The target is a MoaD/ThiS family protein.

Target sequence: MMRIILNAFSFLRDTLRLQGIEPIEAPMEITPPCDVHTLIATLGLKPEEVEAVFINRVVMPKETLLKDNDRVALLPPGTPGSYRLMLGIKDASGA

Starting minibinder sequence: PSLAERLALETIALLEGGEDAIKIMHVFDDVWMLAKKDPKVWKKVDKVMKKYDKKADKMVKKGPPTDDEIYKLFKEMVEEILKALQ

Computed backbone of the complex, before any changes:
């Protein structure tokens, strides 16, 4: 088992909450190997509902294998560029 | 002030305080999602967000922006959204 921290944004928050998943700084245990495609399916999300994935504040392809302690942010279609710039900011203190 | 207005003010305060970007974006998501529920409000807010999408694109084309430049741009957008909510 490995653990990740999940954040989902926009209408994905409502979708996950309806499934009983709190989408804010959510610790999750997953079974390796697990790429982002597999994570999306595990969360009960459709592939088209997630347009962009940030892993540790860096945009990554959905084929990326998740690692223990990864911080994953999921964005739906239609998010503006100013929104995406904010999600790429790294906290220098390591939060 | 409405709930959306209060959350927009909170977003601005968090940006001014240099708080964590993920925390800020979760608060802003509530503003954005509340605005989407009212078509009259959404029309104004969507227009502001599209304006700042263009500004963000121009900023990136000049080279990688600093975190401070990103926070400042986002704060300006939220300030315009706040006016649209009033």
């Amino acid at each position: 088992m490995m653990r990740i921290i999940l954040n989902a944004f926009s209408f994905l928050r409502d979708t996950l909450r309806l499934q009983g998943i709190e989408p804010i700084e959510a610790p999750m245990e997953i079974t390796p190997p697990c790429d982002v495609h597999t994570l999306i399916a595990t969360l009960g999300l459709k592939p088209e509902e997630v347009e962009a994935v940030f892993i540790n504040r860096v945009v990554m392809p959905k084929e990326t294998l998740l690692k223990d302690n990864d911080r994953v942010a999921l964005l739906p279609p239609g998010t503006p560029g100013s929104y995406r710039l904010m999600l790429g900011i790294k906290d220098a203190s390591g939060a | 002030p409405s709930l959306a207005e209060r959350l927009a003010l909170e977003t601005i305060a968090l940006l001014e305080g240099g708080e964590d970007a993920i925390k800020i974006m979760h608060v802003f998501d509530d503003v954005w999602m509340l605005a989407k529920k009212d078509p009259k409000v959404w029309k104004k807010v969507d227009k502001v967000m599209k304006k700042y999408d263009k500004k963000a694109d121009k900023m990136v084309k000049k080279g990688p922006p600093t975190d401070d430049e990103i926070y400042k741009l986002f704060k300006e957008m939220v300030e315009e959204i706040l006016k649209a909510l009033q």

All structures and binding outcomes described here are computed predictions, not measurements.

## Trial 1: position 56

Aspartate in place of Ala56, in the binder's third helix, is predicted to improve binding by a large margin. The alanine only rests against target Ser82, whereas the aspartate hydrogen-bonds to that residue's backbone and reaches target Leu85. Binder Asp29 also gains packing against target Tyr83, while binder Asp53 loses its contact with target Pro80. A polar group anchored to the target's backbone plausibly explains the gain. This design becomes the incumbent, the best so far, on which the next mutation is made.

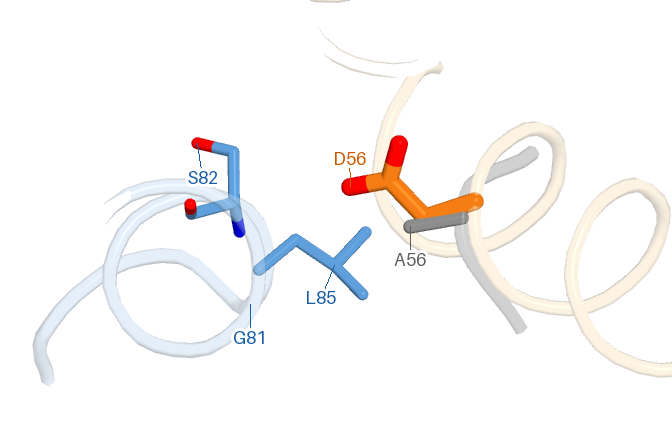
Aspartate (orange) in place of Ala56 (gray), with target Gly81, Ser82 and Leu85 (blue). The close-ups each come from a single predicted structure, whose polar contacts are dashed; only those that persist from model to model count as bonds in the text.

## Trial 2: position 26

Introducing tryptophan in place of His26, in the binder's second helix, sharply lowers predicted affinity. The histidine hydrogen-bonds to target Asn7, packs against target Asn7, Phe9 and Ile24, and makes a backbone hydrogen bond with target Arg13. Tryptophan keeps the contacts with Arg13 and Ile24 and touches target Glu25, but leaves Asn7 and Phe9. Its double ring may be too large for the site.

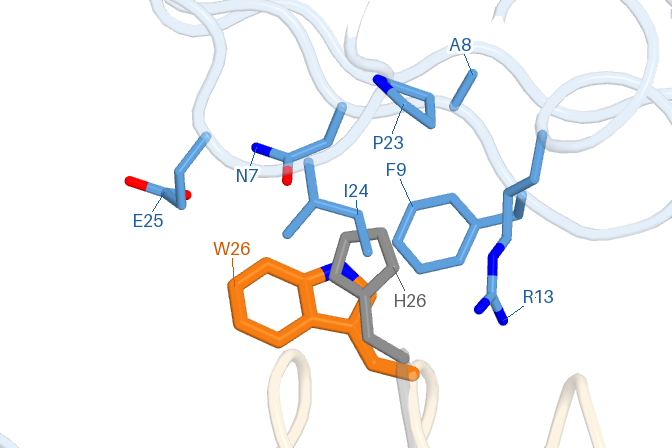
Tryptophan in place of His26, with target Asn7, Phe9, Arg13, Ile24 and Glu25.

## Trial 3: position 20

For glutamate in place of Asp20, in the loop before the binder's second helix, predicted binding is much weaker. The aspartate forms a salt bridge with target Arg57. Glutamate carries the same charge on a longer arm, but it cannot be placed reliably in the model, so the structural cause remains uncertain. Charge alone seems insufficient here.

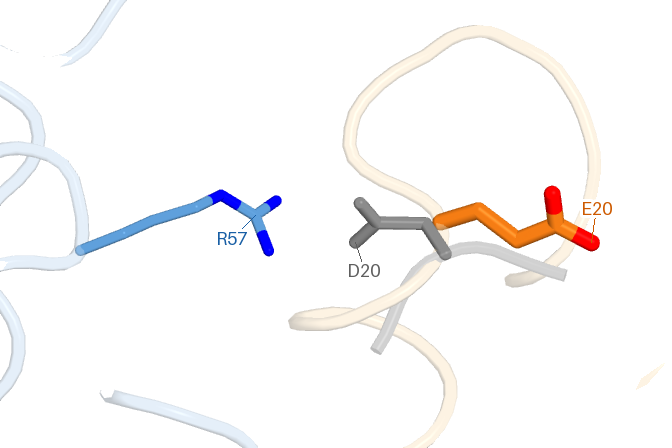
Glutamate in place of Asp20, with target Arg57.

## Trial 4: position 26

Taken on its own, phenylalanine in place of His26 appears roughly neutral for predicted binding, and the incumbent stands. The histidine's hydrogen bonds disappear, and binder Asp29 no longer packs against target Arg13. The new ring nevertheless lies against target Asn7, Phe9, Arg13 and Ile24. Given the tryptophan result, a single aromatic ring that fits this site seems to matter more than hydrogen bonding.

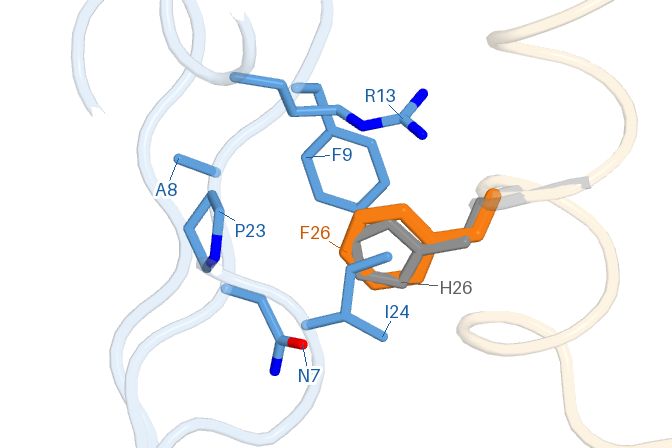
Phenylalanine in place of His26, with target Asn7, Phe9, Arg13 and Ile24.

## Trial 5: position 26

Methionine in place of His26 is expected to impair binding severely. Of the histidine's contacts, only the packing against target Ile24 survives. Like tryptophan, and unlike phenylalanine, methionine loses target Asn7 and Phe9, which suggests that a flexible hydrophobic chain cannot substitute for a compact, flat ring.

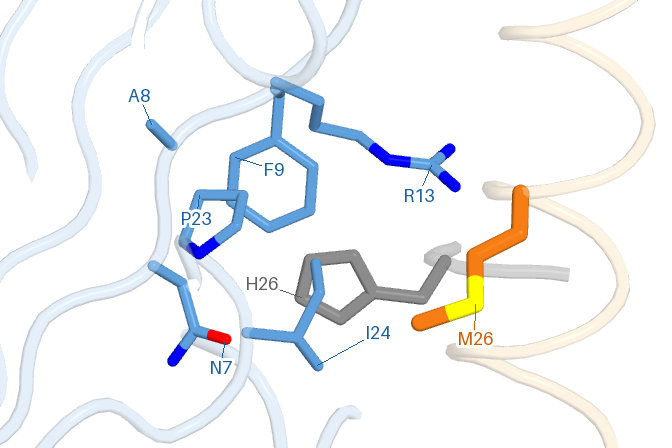
Methionine in place of His26, with target Asn7, Phe9, Arg13 and Ile24.

## Trial 6: position 70

Introducing tryptophan in place of Ile70, in the binder's fourth helix, lowers predicted affinity. Isoleucine packs against target Leu85, Met86 and Ile89, and tryptophan gives up Met86. Elsewhere, binder Ala21 loses target Ile89, and binder Asp56 loses its hydrogen bond to target Ser82. New contacts, from binder Asp20 and Ile22 to target Arg71 and from Ile22 to target Asn7, do not compensate. The bulky ring seems to shift the binder away from its earlier fit.

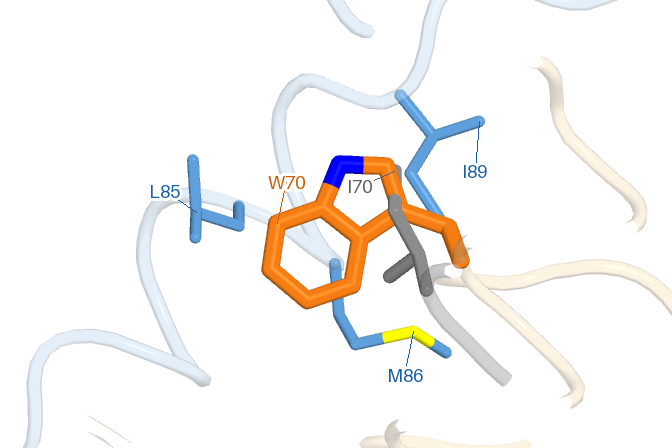
Tryptophan in place of Ile70, with target Leu85, Met86 and Ile89.

## Trial 7: position 24

For leucine in place of Ile24, in the binder's second helix, predicted binding is far weaker. Isoleucine sits against target Met86, which leucine only grazes, and the salt bridge between binder Asp20 and target Arg57 is also lost. Since the two side chains are isomers, the likely cause is shape: leucine branches one carbon farther from the backbone.

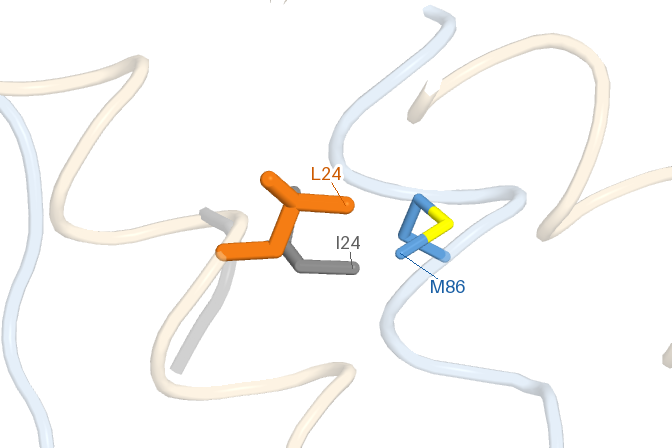
Leucine in place of binder Ile24, with target Met86.

## Trial 8: position 29

Taken on its own, glutamate in place of Asp29, in the binder's second helix, appears to disfavor binding in the prediction. Both acids pack against target Phe9, Arg13 and Tyr83, hydrogen-bond to the backbone of target Ser10, and form a salt bridge with Arg13. Glutamate, however, loses the hydrogen bond to Tyr83. Binder Trp32 also parts from target Thr79, although binder Ile22 gains contact with target Arg57. The longer chain probably cannot satisfy all of the aspartate's partners at once.

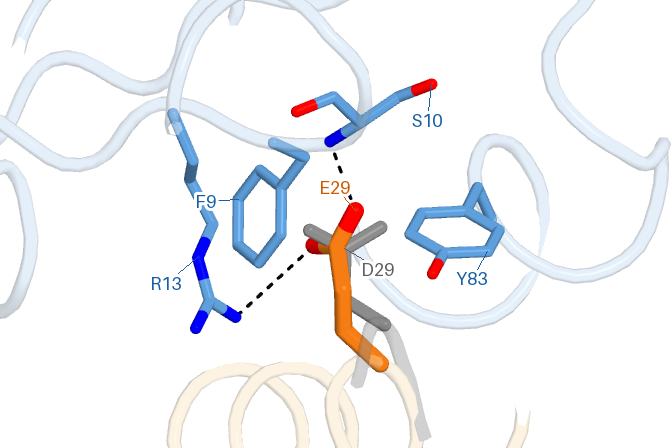
Glutamate in place of Asp29, with target Phe9, Ser10, Arg13 and Tyr83.

## Trial 9: position 32

Tyrosine in place of Trp32, in the binder's second helix, is predicted to improve binding greatly. In the incumbent, tryptophan lies against target Thr79 and Pro80. Tyrosine keeps Pro80 and exchanges Thr79 for target Tyr83, so its smaller ring may settle better between the proline and the aromatic side chain. This design, which also carries Asp56, becomes the incumbent.

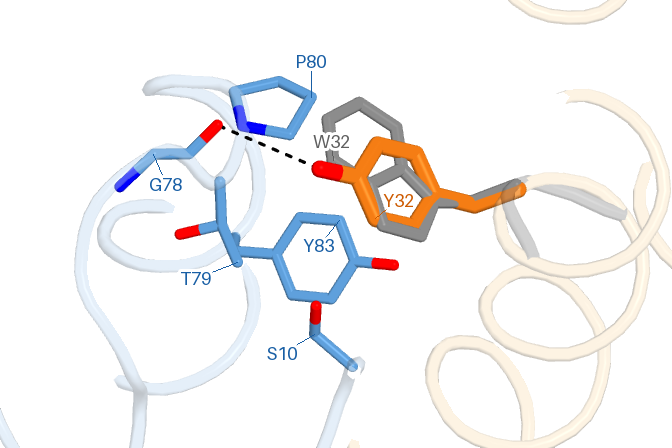
Tyrosine in place of Trp32, with target Thr79, Pro80 and Tyr83.

## Trial 10: position 33

Introducing glutamate in place of Met33, in the binder's second helix, leaves predicted affinity about the same, and the mutation is not retained. Glutamate preserves the methionine's packing against target Ser10 and adds a hydrogen bond to it, but brings a negative charge close to target Asp14. The new bond and the repulsion may offset each other.

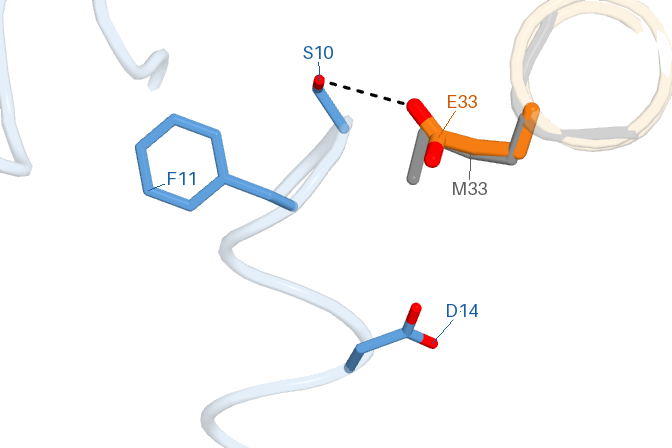
Glutamate in place of Met33, with target Ser10, Phe11 and Asp14.

## Trial 11: position 28

For leucine in place of Phe28, in the binder's second helix, predicted binding is much lower. Phenylalanine packs against target Tyr83, whereas leucine makes no lasting contact with the target. Binder Tyr32, a helical turn away, also loses target Pro80. The phenyl ring therefore seems both to reach Tyr83 and to support its neighbor.

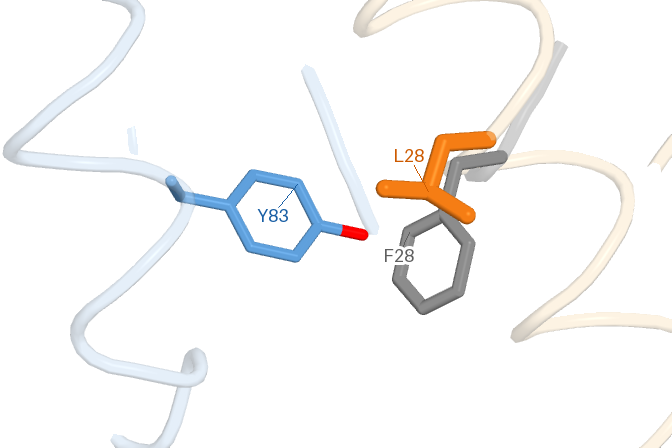
Leucine in place of Phe28, with target Tyr83.

## Trial 12: position 32

Taken on its own, histidine in place of Tyr32 is predicted to disfavor binding. It still packs against target Pro80 and Tyr83 and even adds a hydrogen bond to Tyr83, so the contacts do not readily explain the decline. Possibly histidine is too small and polar, and tryptophan too large, for a site that suits tyrosine.

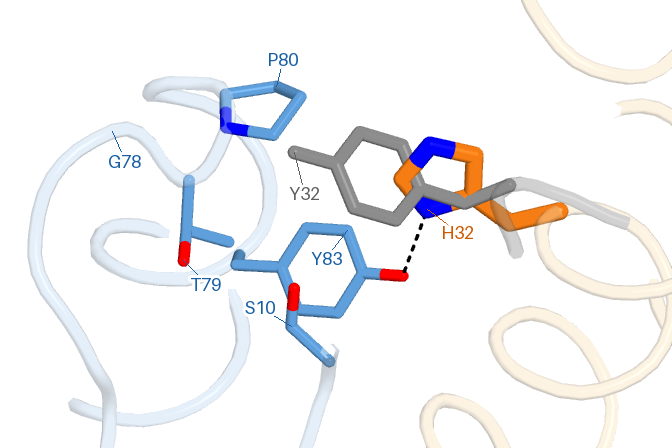
Histidine in place of Tyr32, with target Pro80 and Tyr83.

## Trial 13: position 24

Valine in place of binder Ile24 makes little difference to computed binding, and the incumbent is kept. Although smaller, valine maintains the packing against target Met86. It shares with isoleucine a branch at the first side-chain carbon, which leucine lacks, supporting the inference that shape matters more here than size.

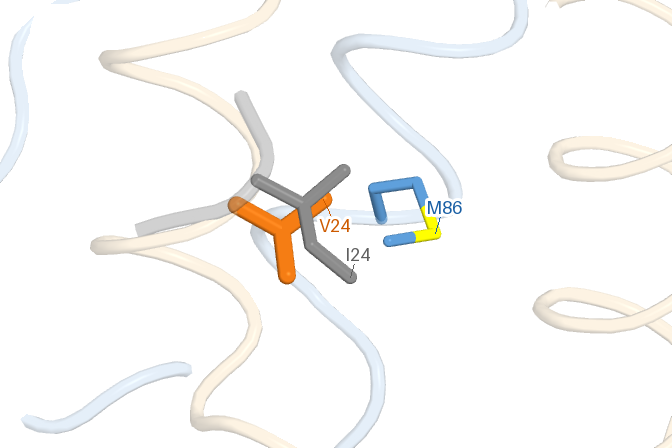
Valine in place of binder Ile24, with target Met86.

## Trial 14: position 30

Introducing asparagine in place of Asp30, in the binder's second helix, greatly lowers predicted affinity. The salt bridge with target Arg13 gives way to a hydrogen bond. Farther off, binder Tyr71 loses target Ile89, while binder Asp67 gains a hydrogen bond to the backbone of target Lys90. Because asparagine is nearly the same shape as aspartate, the missing charge is the likely cause.

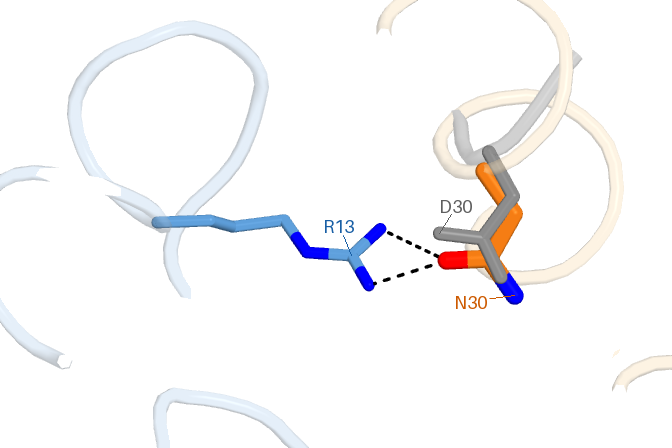
Asparagine in place of Asp30, with target Arg13.

## Trial 15: position 56

For asparagine in place of Asp56, predicted binding is essentially steady, so aspartate stays. Asparagine also packs against target Leu85 and hydrogen-bonds to target Ser82, which binder Met77 now touches as well. The advantage over alanine thus seems to come from a short polar side chain reaching both residues, with little need for charge.

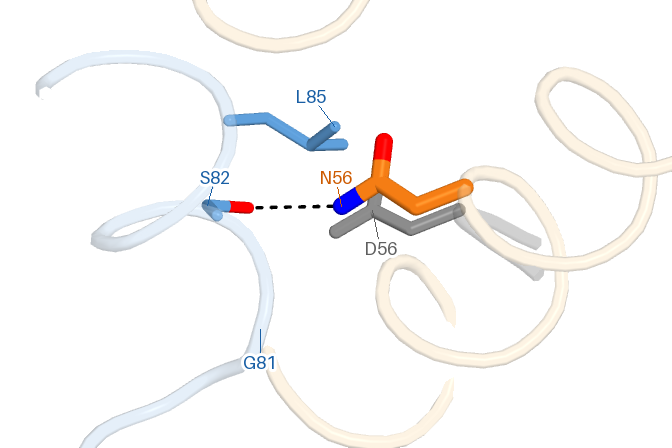
Asparagine in place of Asp56, with target Gly81, Ser82 and Leu85.

## Trial 16: position 29

Taken on its own, asparagine in place of Asp29 appears to weaken predicted binding. It keeps the packing against target Phe9 and the hydrogen bonds to target Ser10 and Tyr83, but loses the salt bridge with target Arg13 and the packing against Arg13 and Tyr83. Binder Asp20 also separates from target Arg57, while binder Met77 meets target Ser82. Together with the glutamate result, this suggests that the position needs both aspartate's charge and its short reach.

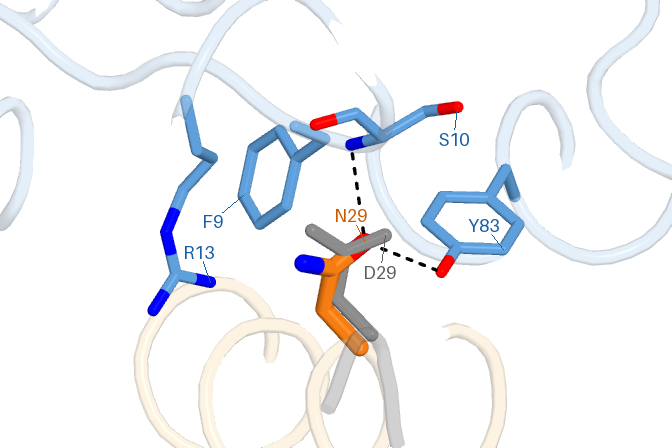
Asparagine in place of Asp29, with target Phe9, Ser10, Arg13 and Tyr83.

## The resulting design

The best design overall is that of trial 9, with aspartate in place of Ala56 and tyrosine in place of Trp32. It is predicted to bind far better than the starting design, and its interface is modelled with confidence.

Final sequence: PSLAERLALETIALLEGGEDAIKIMHVFDDVYMLAKKDPKVWKKVDKVMKKYDKKDDKMVKKGPPTDDEIYKLFKEMVEEILKALQ

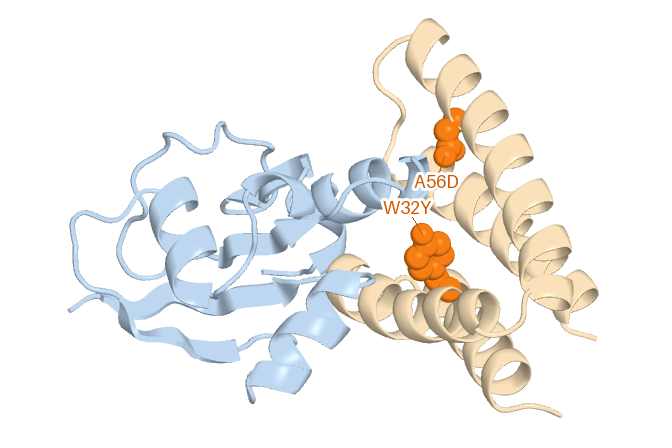
The final complex, with the target in pale blue, the binder in pale orange, and the side chains that differ from the start as orange spheres.

## What the target wants from a binder

The predictions favor a binder whose second helix carries much of the interface, with acidic residues facing the target's arginines. Aspartate is preferred at binder positions 29 and 30, against target Arg13, and at position 20, against target Arg57. Neutral amides at 29 or 30 and the longer glutamate at 20 or 29 are best avoided.

The predictions also favor rings of the appropriate size: histidine or phenylalanine at binder position 26, against target Asn7 and Phe9; phenylalanine at 28, against target Tyr83; and tyrosine at 32, against target Pro80 and Tyr83. Tryptophan at 26 or 32, methionine at 26, leucine at 28 and histidine at 32 all fare worse. Position 33 tolerates methionine or glutamate.

The target's hydrophobic patch of Leu85, Met86 and Ile89 is best met, in these models, by isoleucine or valine rather than leucine at binder position 24, and by isoleucine rather than tryptophan at 70. Binder Ala21, Met25, Val60, Tyr71 and Phe74 also cover this patch, though they are untested. At its edge, the predictions favor aspartate or asparagine at binder position 56, hydrogen-bonded to target Ser82.